Mutating a nanobody against a NifU C-terminal domain protein

The target is NIF system FeS cluster assembly NifU C-terminal domain-containing protein, possibly just one domain of it.

Target sequence: MASKEQIEVVLEKVRAGLRSEGGDIEFVDIKDNVMYVKLKGACGTCQMSTLTMKNWVEATIKREIPEITAVQAV

Starting nanobody, numbered sequentially along the chain: QVQLVESGGGPVEAGGSLRLSCAASGRTDSIAYHAWFRQAPGKEREFLSVLRWSDGSTSIADSVKGRFTMSRDPAKITVYLQMNGLKPEDTAVYYCAATDVDLALSPSNEYFYHDWGQGTQVTVSS

Backbone model:
Amino acid sequence: MASKEQIEVVLEKVRAGLRSEGGDIEFVDIKDNVMYVKLKGACGTCQMSTLTMKNWVEATIKREIPEITAVQAV
Amino acid sequence: QVQLVESGGGPVEAGGSLRLSCAASGRTDSIAYHAWFRQAPGKEREFLSVLRWSDGSTSIADSVKGRFTMSRDPAKITVYLQMNGLKPEDTAVYYCAATDVDLALSPSNEYFYHDWGQGTQVTVSS
Repeated sequence: MASKEQIEVVLEKVRAGLRSEGGDIEFVDIKDNVMYVKLKGACGTCQMSTLTMKNWVEATIKREIPEITAVQAV
Repeated sequence: QVQLVESGGGPVEAGGSLRLSCAASGRTDSIAYHAWFRQAPGKEREFLSVLRWSDGSTSIADSVKGRFTMSRDPAKITVYLQMNGLKPEDTAVYYCAATDVDLALSPSNEYFYHDWGQGTQVTVSS
């Protein structure tokens, strides 16, 4: 399983993308290779749906941490 | 992962035309969007155009509307940028980008593209 430091590095990359659109992300937990997060914020210049934001976050995390099989918003 | 290779750049005289190509390989079955960006020396990367792979629809940035068009060849998994009426200010490295997320959000935002080509230089002389 990826280290806590590796997870935080990847989350900072995800935050950069989300903050450019007025969003943010909070790490909650990893259990059974699923990462649990809270998606936060609002679109600053355009509307970003929660589903679209989650799908992009999941794709980005899975590329960087291959052992993560899914990302779930809580 | 998708590998992207741009080609077709080079020197061109002002008023001329070029067609850039971006051939995709690897896991191309998941591509949702292709985009073209450029970066001139000392400037930030600029969005030019995007193509949605599912239906082939395109959008082009206002700064190049009327001069640049984007198209695709689905058989070759290749997208194109046709550039007409080139000006010295079009001198830049041109990048192809792709993402596998079907986005209804800001397709002009470079942060949302996961795969990038190495770039092809376009140099427009007066």

All structures and binding effects here are computed, not measured.

The first mutant pits H114->Q, in the binder's CDR3, against the starting design, and the predicted advantage goes to the start, which remains the incumbent. H114 hydrogen-bonds to the target's W56 and T60 and rests against its R63. With glutamine, the model finds no reliable pose. Glutamine can also form hydrogen bonds, so the site may need histidine's flat ring as well.

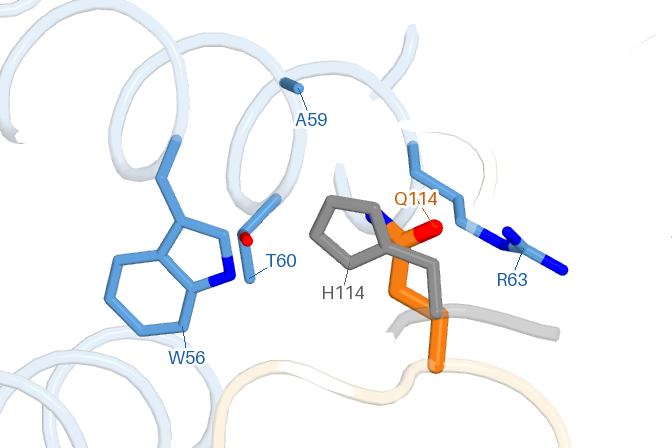
H114->Q beside target W56, A59, T60 and R63, with the old side chain gray, the new one orange and target residues blue. Throughout, dashed lines are the polar contacts of just the one model drawn; the text counts only contacts that most of the models share.

If the binder undergoes F112->L, also in CDR3, the complex is predicted to form about as readily, so the incumbent stays. Phenylalanine lies against the target's G17, E21 and W56. Leucine keeps those contacts, reaches M48 and makes a backbone hydrogen bond to W56. An aromatic ring seems unnecessary here.

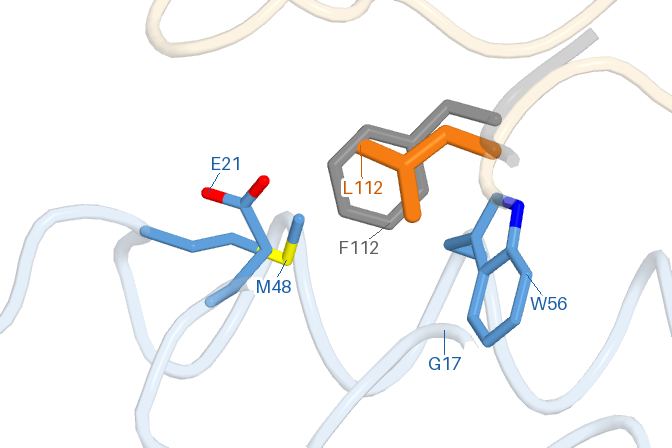
F112->L with target G17, E21, M48 and W56.

The CDR3 mutations T99->I and L105->F boost predicted affinity, and this mutant becomes the incumbent. Position 99 has no lasting target contact before or after. Position 105 trades the target's M48 and T52 for M53, while the binder's H114 gains packing against target A59 and T60. That closer fit may help, but neither mutation can be credited alone.

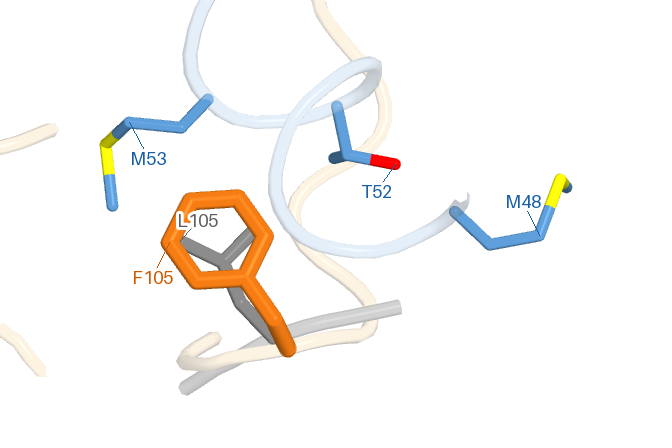
L105->F with target M48, T52 and M53.

Consider L103->I with N109->S, both in CDR3, which tend to leave modelled binding alone and are not kept. L103 only grazes the target's W56, whereas isoleucine packs against both W56 and M48. N109 hydrogen-bonds to target S20 and E21, but the shorter serine merely brushes S20. Added nonpolar contact may offset the lost bonds.

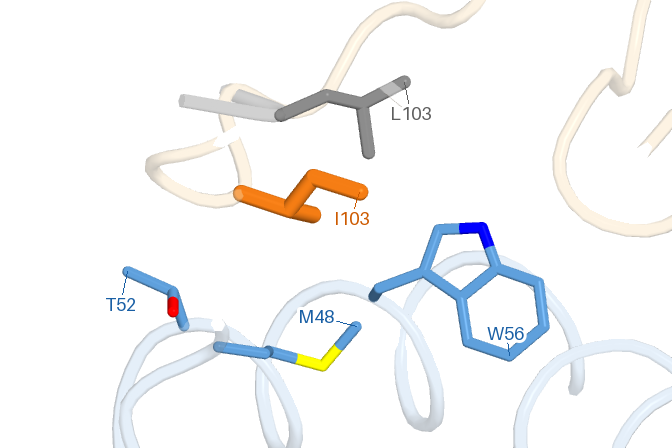
L103->I with target M48, T52 and W56.

Next come F105->D and D115->S, a predicted regression from the incumbent. F105 had rested on the target's M53, and D115, in CDR3, had formed a salt bridge with its R63. The mutant has no trustworthy pose. Serine cannot supply that charge pairing, a plausible cost, though this mutant cannot separate the two changes.

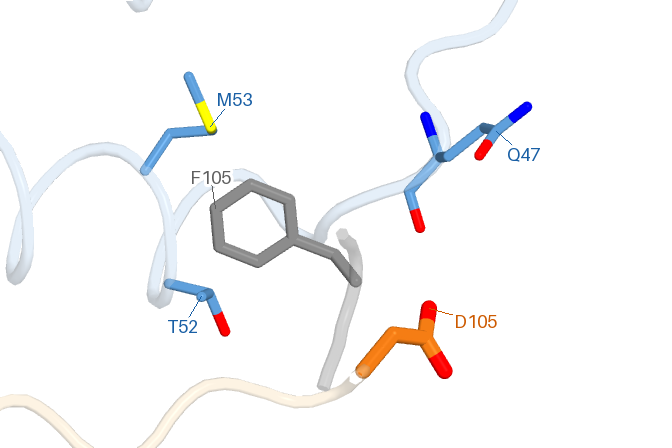
F105->D with target Q47, T52 and M53.

In simulations, the mutant carrying L103->V and H114->D binds far less favorably than the incumbent, and no dependable pose emerges. L103 had only a glancing contact with the target's W56, while H114 engaged W56, A59, T60 and R63. Aspartate might seem a good partner for R63, but like glutamine it lacks the ring, which again appears to matter.

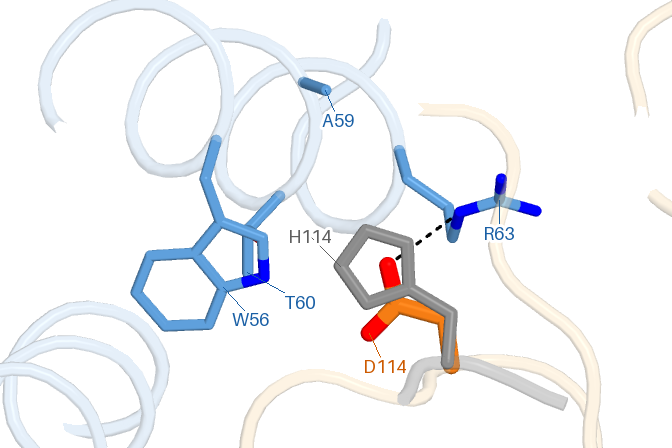
H114->D with target W56, A59, T60 and R63.

With L103->H and F112->N set against the incumbent, the incumbent holds a large predicted advantage. The model cannot place this mutant with any certainty. Both mutations make nonpolar positions polar. F112 had covered the target's G17, E21, M53 and W56, against L103's light touch on W56, so the small, polar asparagine is the likelier culprit.

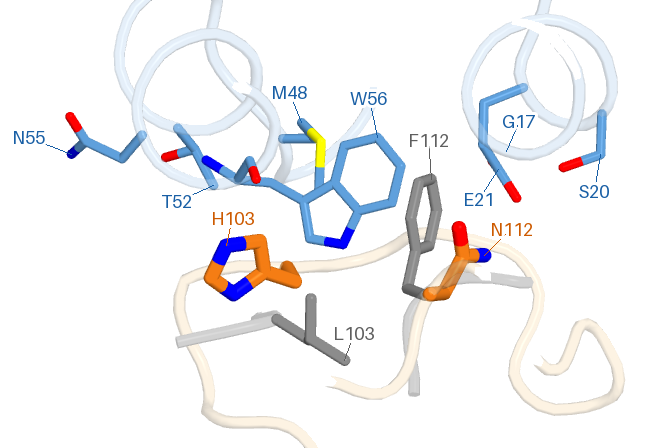
F112->N and L103->H with target G17, E21, M48 and W56 among their neighbors.

If the binder takes on D102->E and F112->I in CDR3, the complex is expected to form about as readily, and the incumbent stands. Either acid at 102 just skims the target's T52. Isoleucine at 112 retains only the packing and backbone bond with W56, but the binder's A104 picks up target T52 and its F105 picks up L18 and W56. These neighbors may compensate for the reduced coverage.

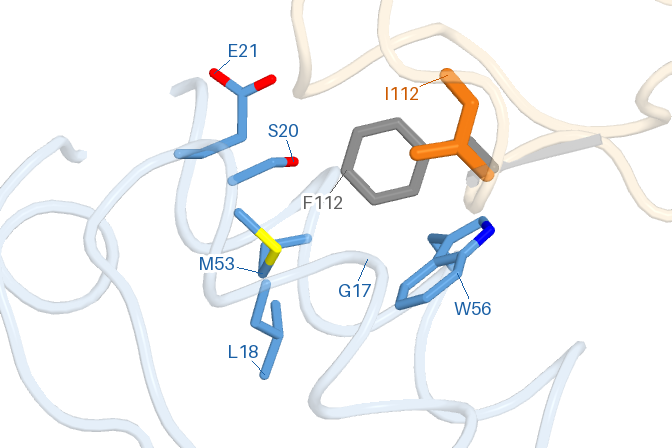
F112->I with target G17, E21, M53 and W56.

The CDR3 mutation S106->L spares predicted affinity and is not carried forward. In this incumbent, serine only brushes the target's E21, and leucine finds no stable partner. The binder's F105 and F112 both gain contact with target M48, with no evident net benefit.

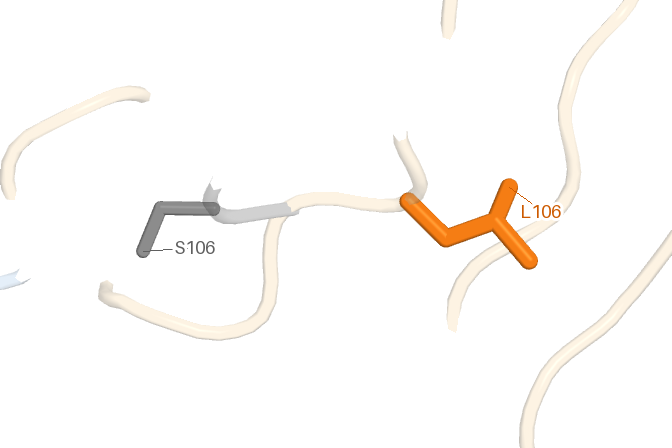
S106->L, with the old binder overlaid on the new pose and no target residue near enough to draw.

Consider F105->D with P107->A in CDR3, which tend to improve modelled binding and give a new incumbent. Position 105 gives up the target's M53, position 107 stays out of steady contact, and the binder's Y111 loses target A16. The contacts do not explain the gain, though removing proline may let the loop relax. Since D105 is acceptable here, suspicion for the earlier loss shifts toward D115->S.

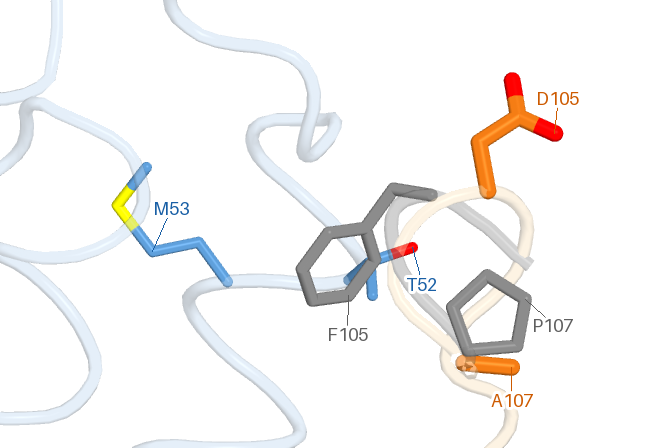
F105->D and P107->A with target T52 and M53.

Next is Y111->L in CDR3, a predicted improvement that becomes the incumbent. Tyrosine leaned on the target's S20, whereas leucine settles against G17. Glycine leaves the helix backbone exposed, which may suit a compact nonpolar side chain. The gain comes even though the binder's H114 loses its hydrogen bond to target W56.

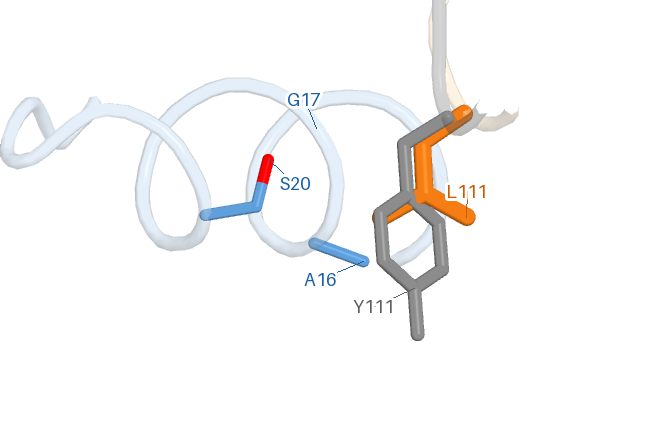
Y111->L with target A16, G17 and S20.

In simulations, the CDR3 mutant with V101->M and F112->Y binds much less favorably than the incumbent. Methionine packs against the target's N55 and W56 just as valine does. Tyrosine keeps phenylalanine's contacts and adds hydrogen bonds to E21 and the G17 backbone. The contacts alone do not account for the loss. Burying a hydroxyl may cost more than its bonds return, or methionine may fit less snugly.

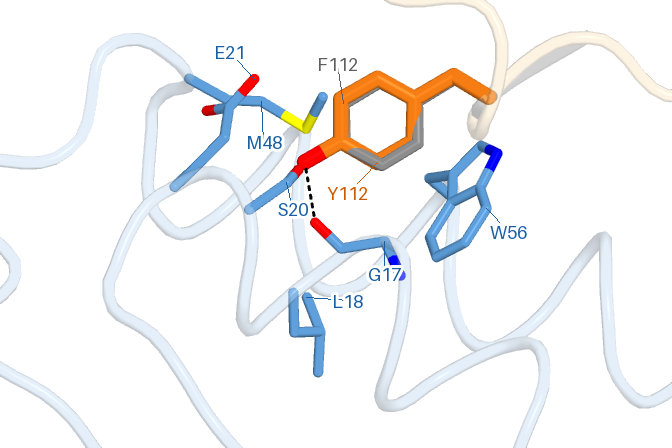
F112->Y with target G17, S20, E21, M48 and W56.

For V101->D and L111->Y versus the incumbent, the predicted advantage lies heavily with the incumbent. Aspartate only skims the target's N55, W56 and A59, giving up valine's packing and placing a charge near a tryptophan. Tyrosine spreads across target A16, G17 and S20, but it undoes an earlier gain. Both mutations probably contribute.

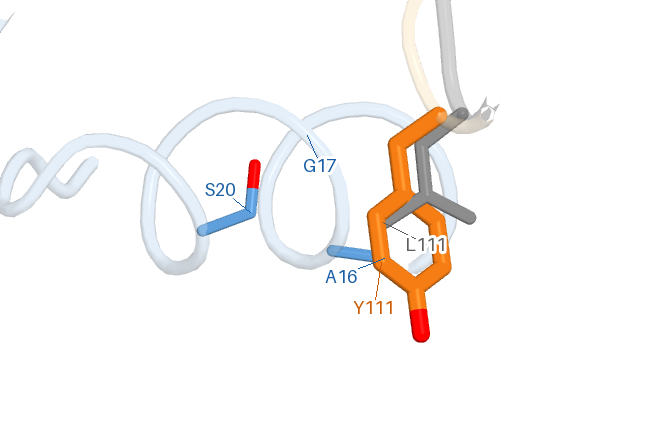
L111->Y with target A16, G17 and S20.

If the binder undergoes S106->Q and L111->E, the complex is predicted to form far less readily. Glutamine keeps the hydrogen bond that serine now makes to the target's E21, adds one to Q47 and packs against E21 and M48. However, the binder's N109 loses its own bond to E21, and glutamate at 111 gives up leucine's seat on target G17. A negative charge near acidic E21 may also be unwelcome.

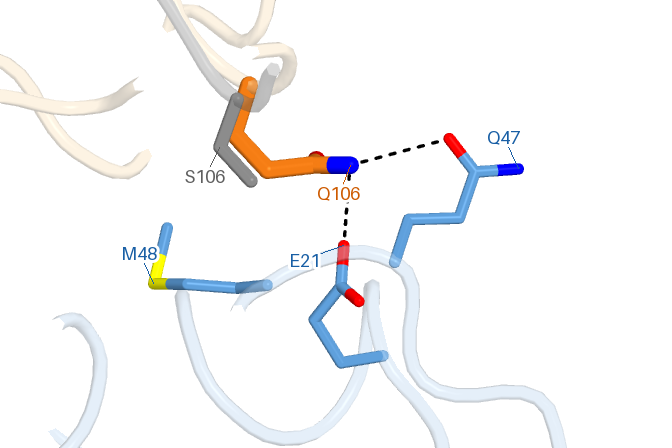
S106->Q with target E21, Q47 and M48.

The mutations D102->F and D115->L compromise predicted affinity. Phenylalanine at 102 grazes the target's T52 just as aspartate did. Leucine at 115 lies against target R63 but cannot form the salt bridge, and the binder's H114 loses its backbone hydrogen bond to that arginine. Together with the serine mutant, this suggests that 115 needs its charge.

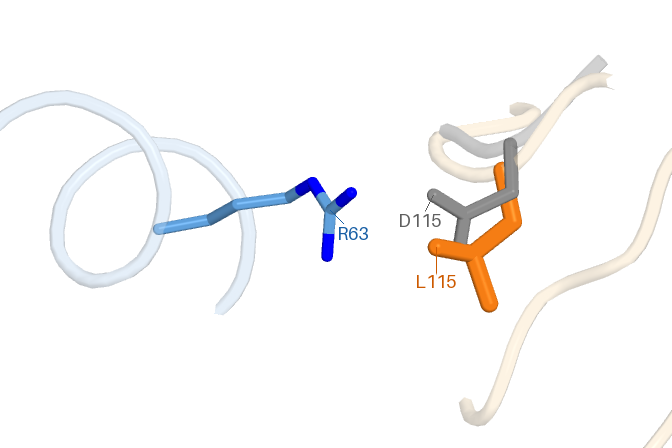
D115->L with target R63.

Consider D100->E with L103->F in CDR3, which tend to worsen modelled binding greatly. Position 100 remains only lightly in touch with the target, near A59. Phenylalanine at 103 turns slight contact into packing against target M48, T52 and W56, but the binder's H114 loses its packing on target A59 and T60. The added bulk may push the loop out of its preferred position.

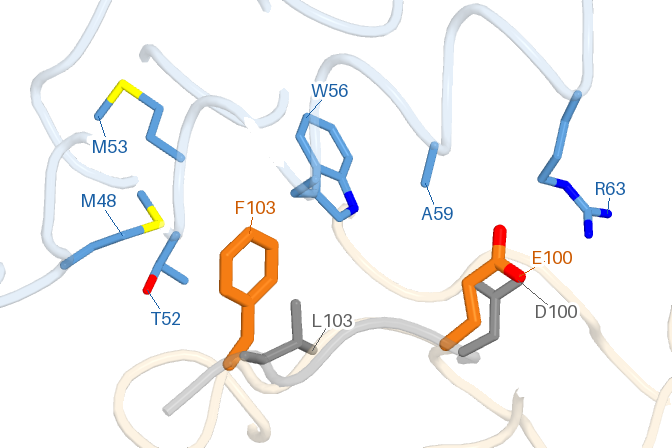
L103->F and D100->E with target M48, T52, W56, A59 and R63.

Next come Y33->L in CDR1 and F112->L, a predicted improvement and the new incumbent. Position 33 has no persistent target contact either way, and L112 preserves phenylalanine's contacts with target G17, E21, M48 and W56. The binder's L103 and N109 gain packing on target W56 and E21 respectively, while its L111 leaves G17. F112->L was neutral in the starting design, so the gain may reflect either an indirect effect of L33 or the altered loop.

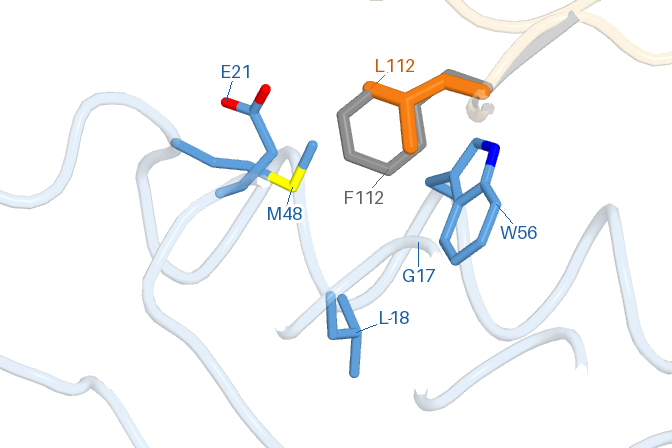
F112->L with target G17, L18, E21, M48 and W56.

In simulations, the mutant with L33->Y and L112->Q binds far less favorably than the incumbent and has no credible pose. Restoring tyrosine at 33 may cost something. Yet glutamine, like asparagine before it, puts a polar amide where a nonpolar side chain covered the target's G17, E21, M48 and W56, which is probably the larger problem.

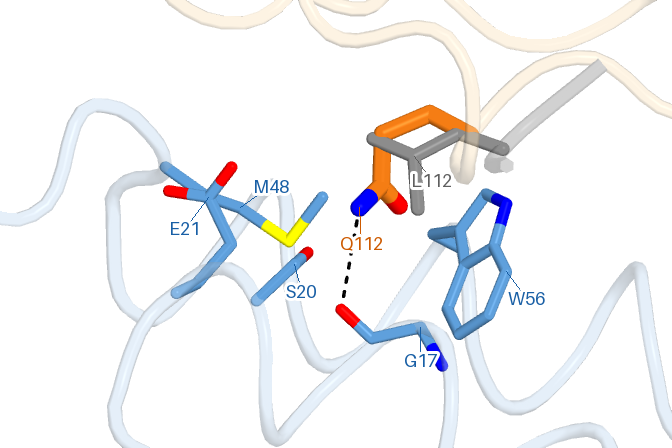
L112->Q with target G17, S20, E21, M48 and W56.

With A104->G and N109->I in CDR3 set against the incumbent, the predicted advantage goes to the incumbent by a wide margin. Glycine loses alanine's faint contact with the target's T52 and may loosen the loop. Isoleucine still packs against target E21 but cannot make asparagine's hydrogen bonds to S20 and E21, and the binder's L112 loses E21 too. Serine at 109 was tolerated in another pairing, so the lost bonds may not be the whole explanation.

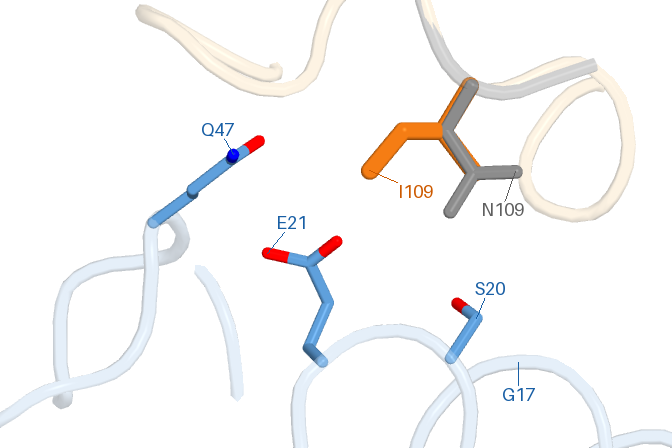
N109->I with target G17, S20, E21 and Q47.

The best design overall carries Y33->L, T99->I, L105->D, P107->A, Y111->L and F112->L. It is predicted to bind far better than the start, with moderate confidence in its interface.

Final sequence: QVQLVESGGGPVEAGGSLRLSCAASGRTDSIALHAWFRQAPGKEREFLSVLRWSDGSTSIADSVKGRFTMSRDPAKITVYLQMNGLKPEDTAVYYCAAIDVDLADSASNELLYHDWGQGTQVTVSS

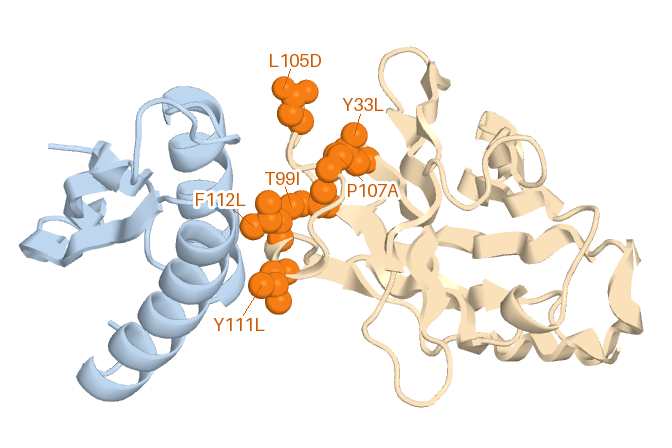
The final complex, with the target pale blue, the binder pale orange and side chains that differ from the start shown as orange spheres.

The predictions favor a CDR3 that lays medium-sized nonpolar side chains around the target's W56. Binder V101 covers N55 and W56, L103 adds to W56, and L112 spans G17, E21, M48 and W56, although phenylalanine or isoleucine can also serve at 112. On one flank, histidine at 114 sits against target A59, T60 and R63, and aspartate at 115 pairs with R63. On the other, the small polar S106 and N109 hydrogen-bond to target E21, with N109 also reaching S20, though both positions tolerate some change. Leucine is preferred to tyrosine at 111, and 105 need not touch the target.

The predictions argue against replacing H114, removing the charge at 115, putting polar groups at 112, placing acids at 101 or 111, and adding bulk at 103. Most of these warnings come from paired mutations, so they remain inferences. Extra contacts alone are a poor guide, since several mutants gain them and still lose predicted affinity.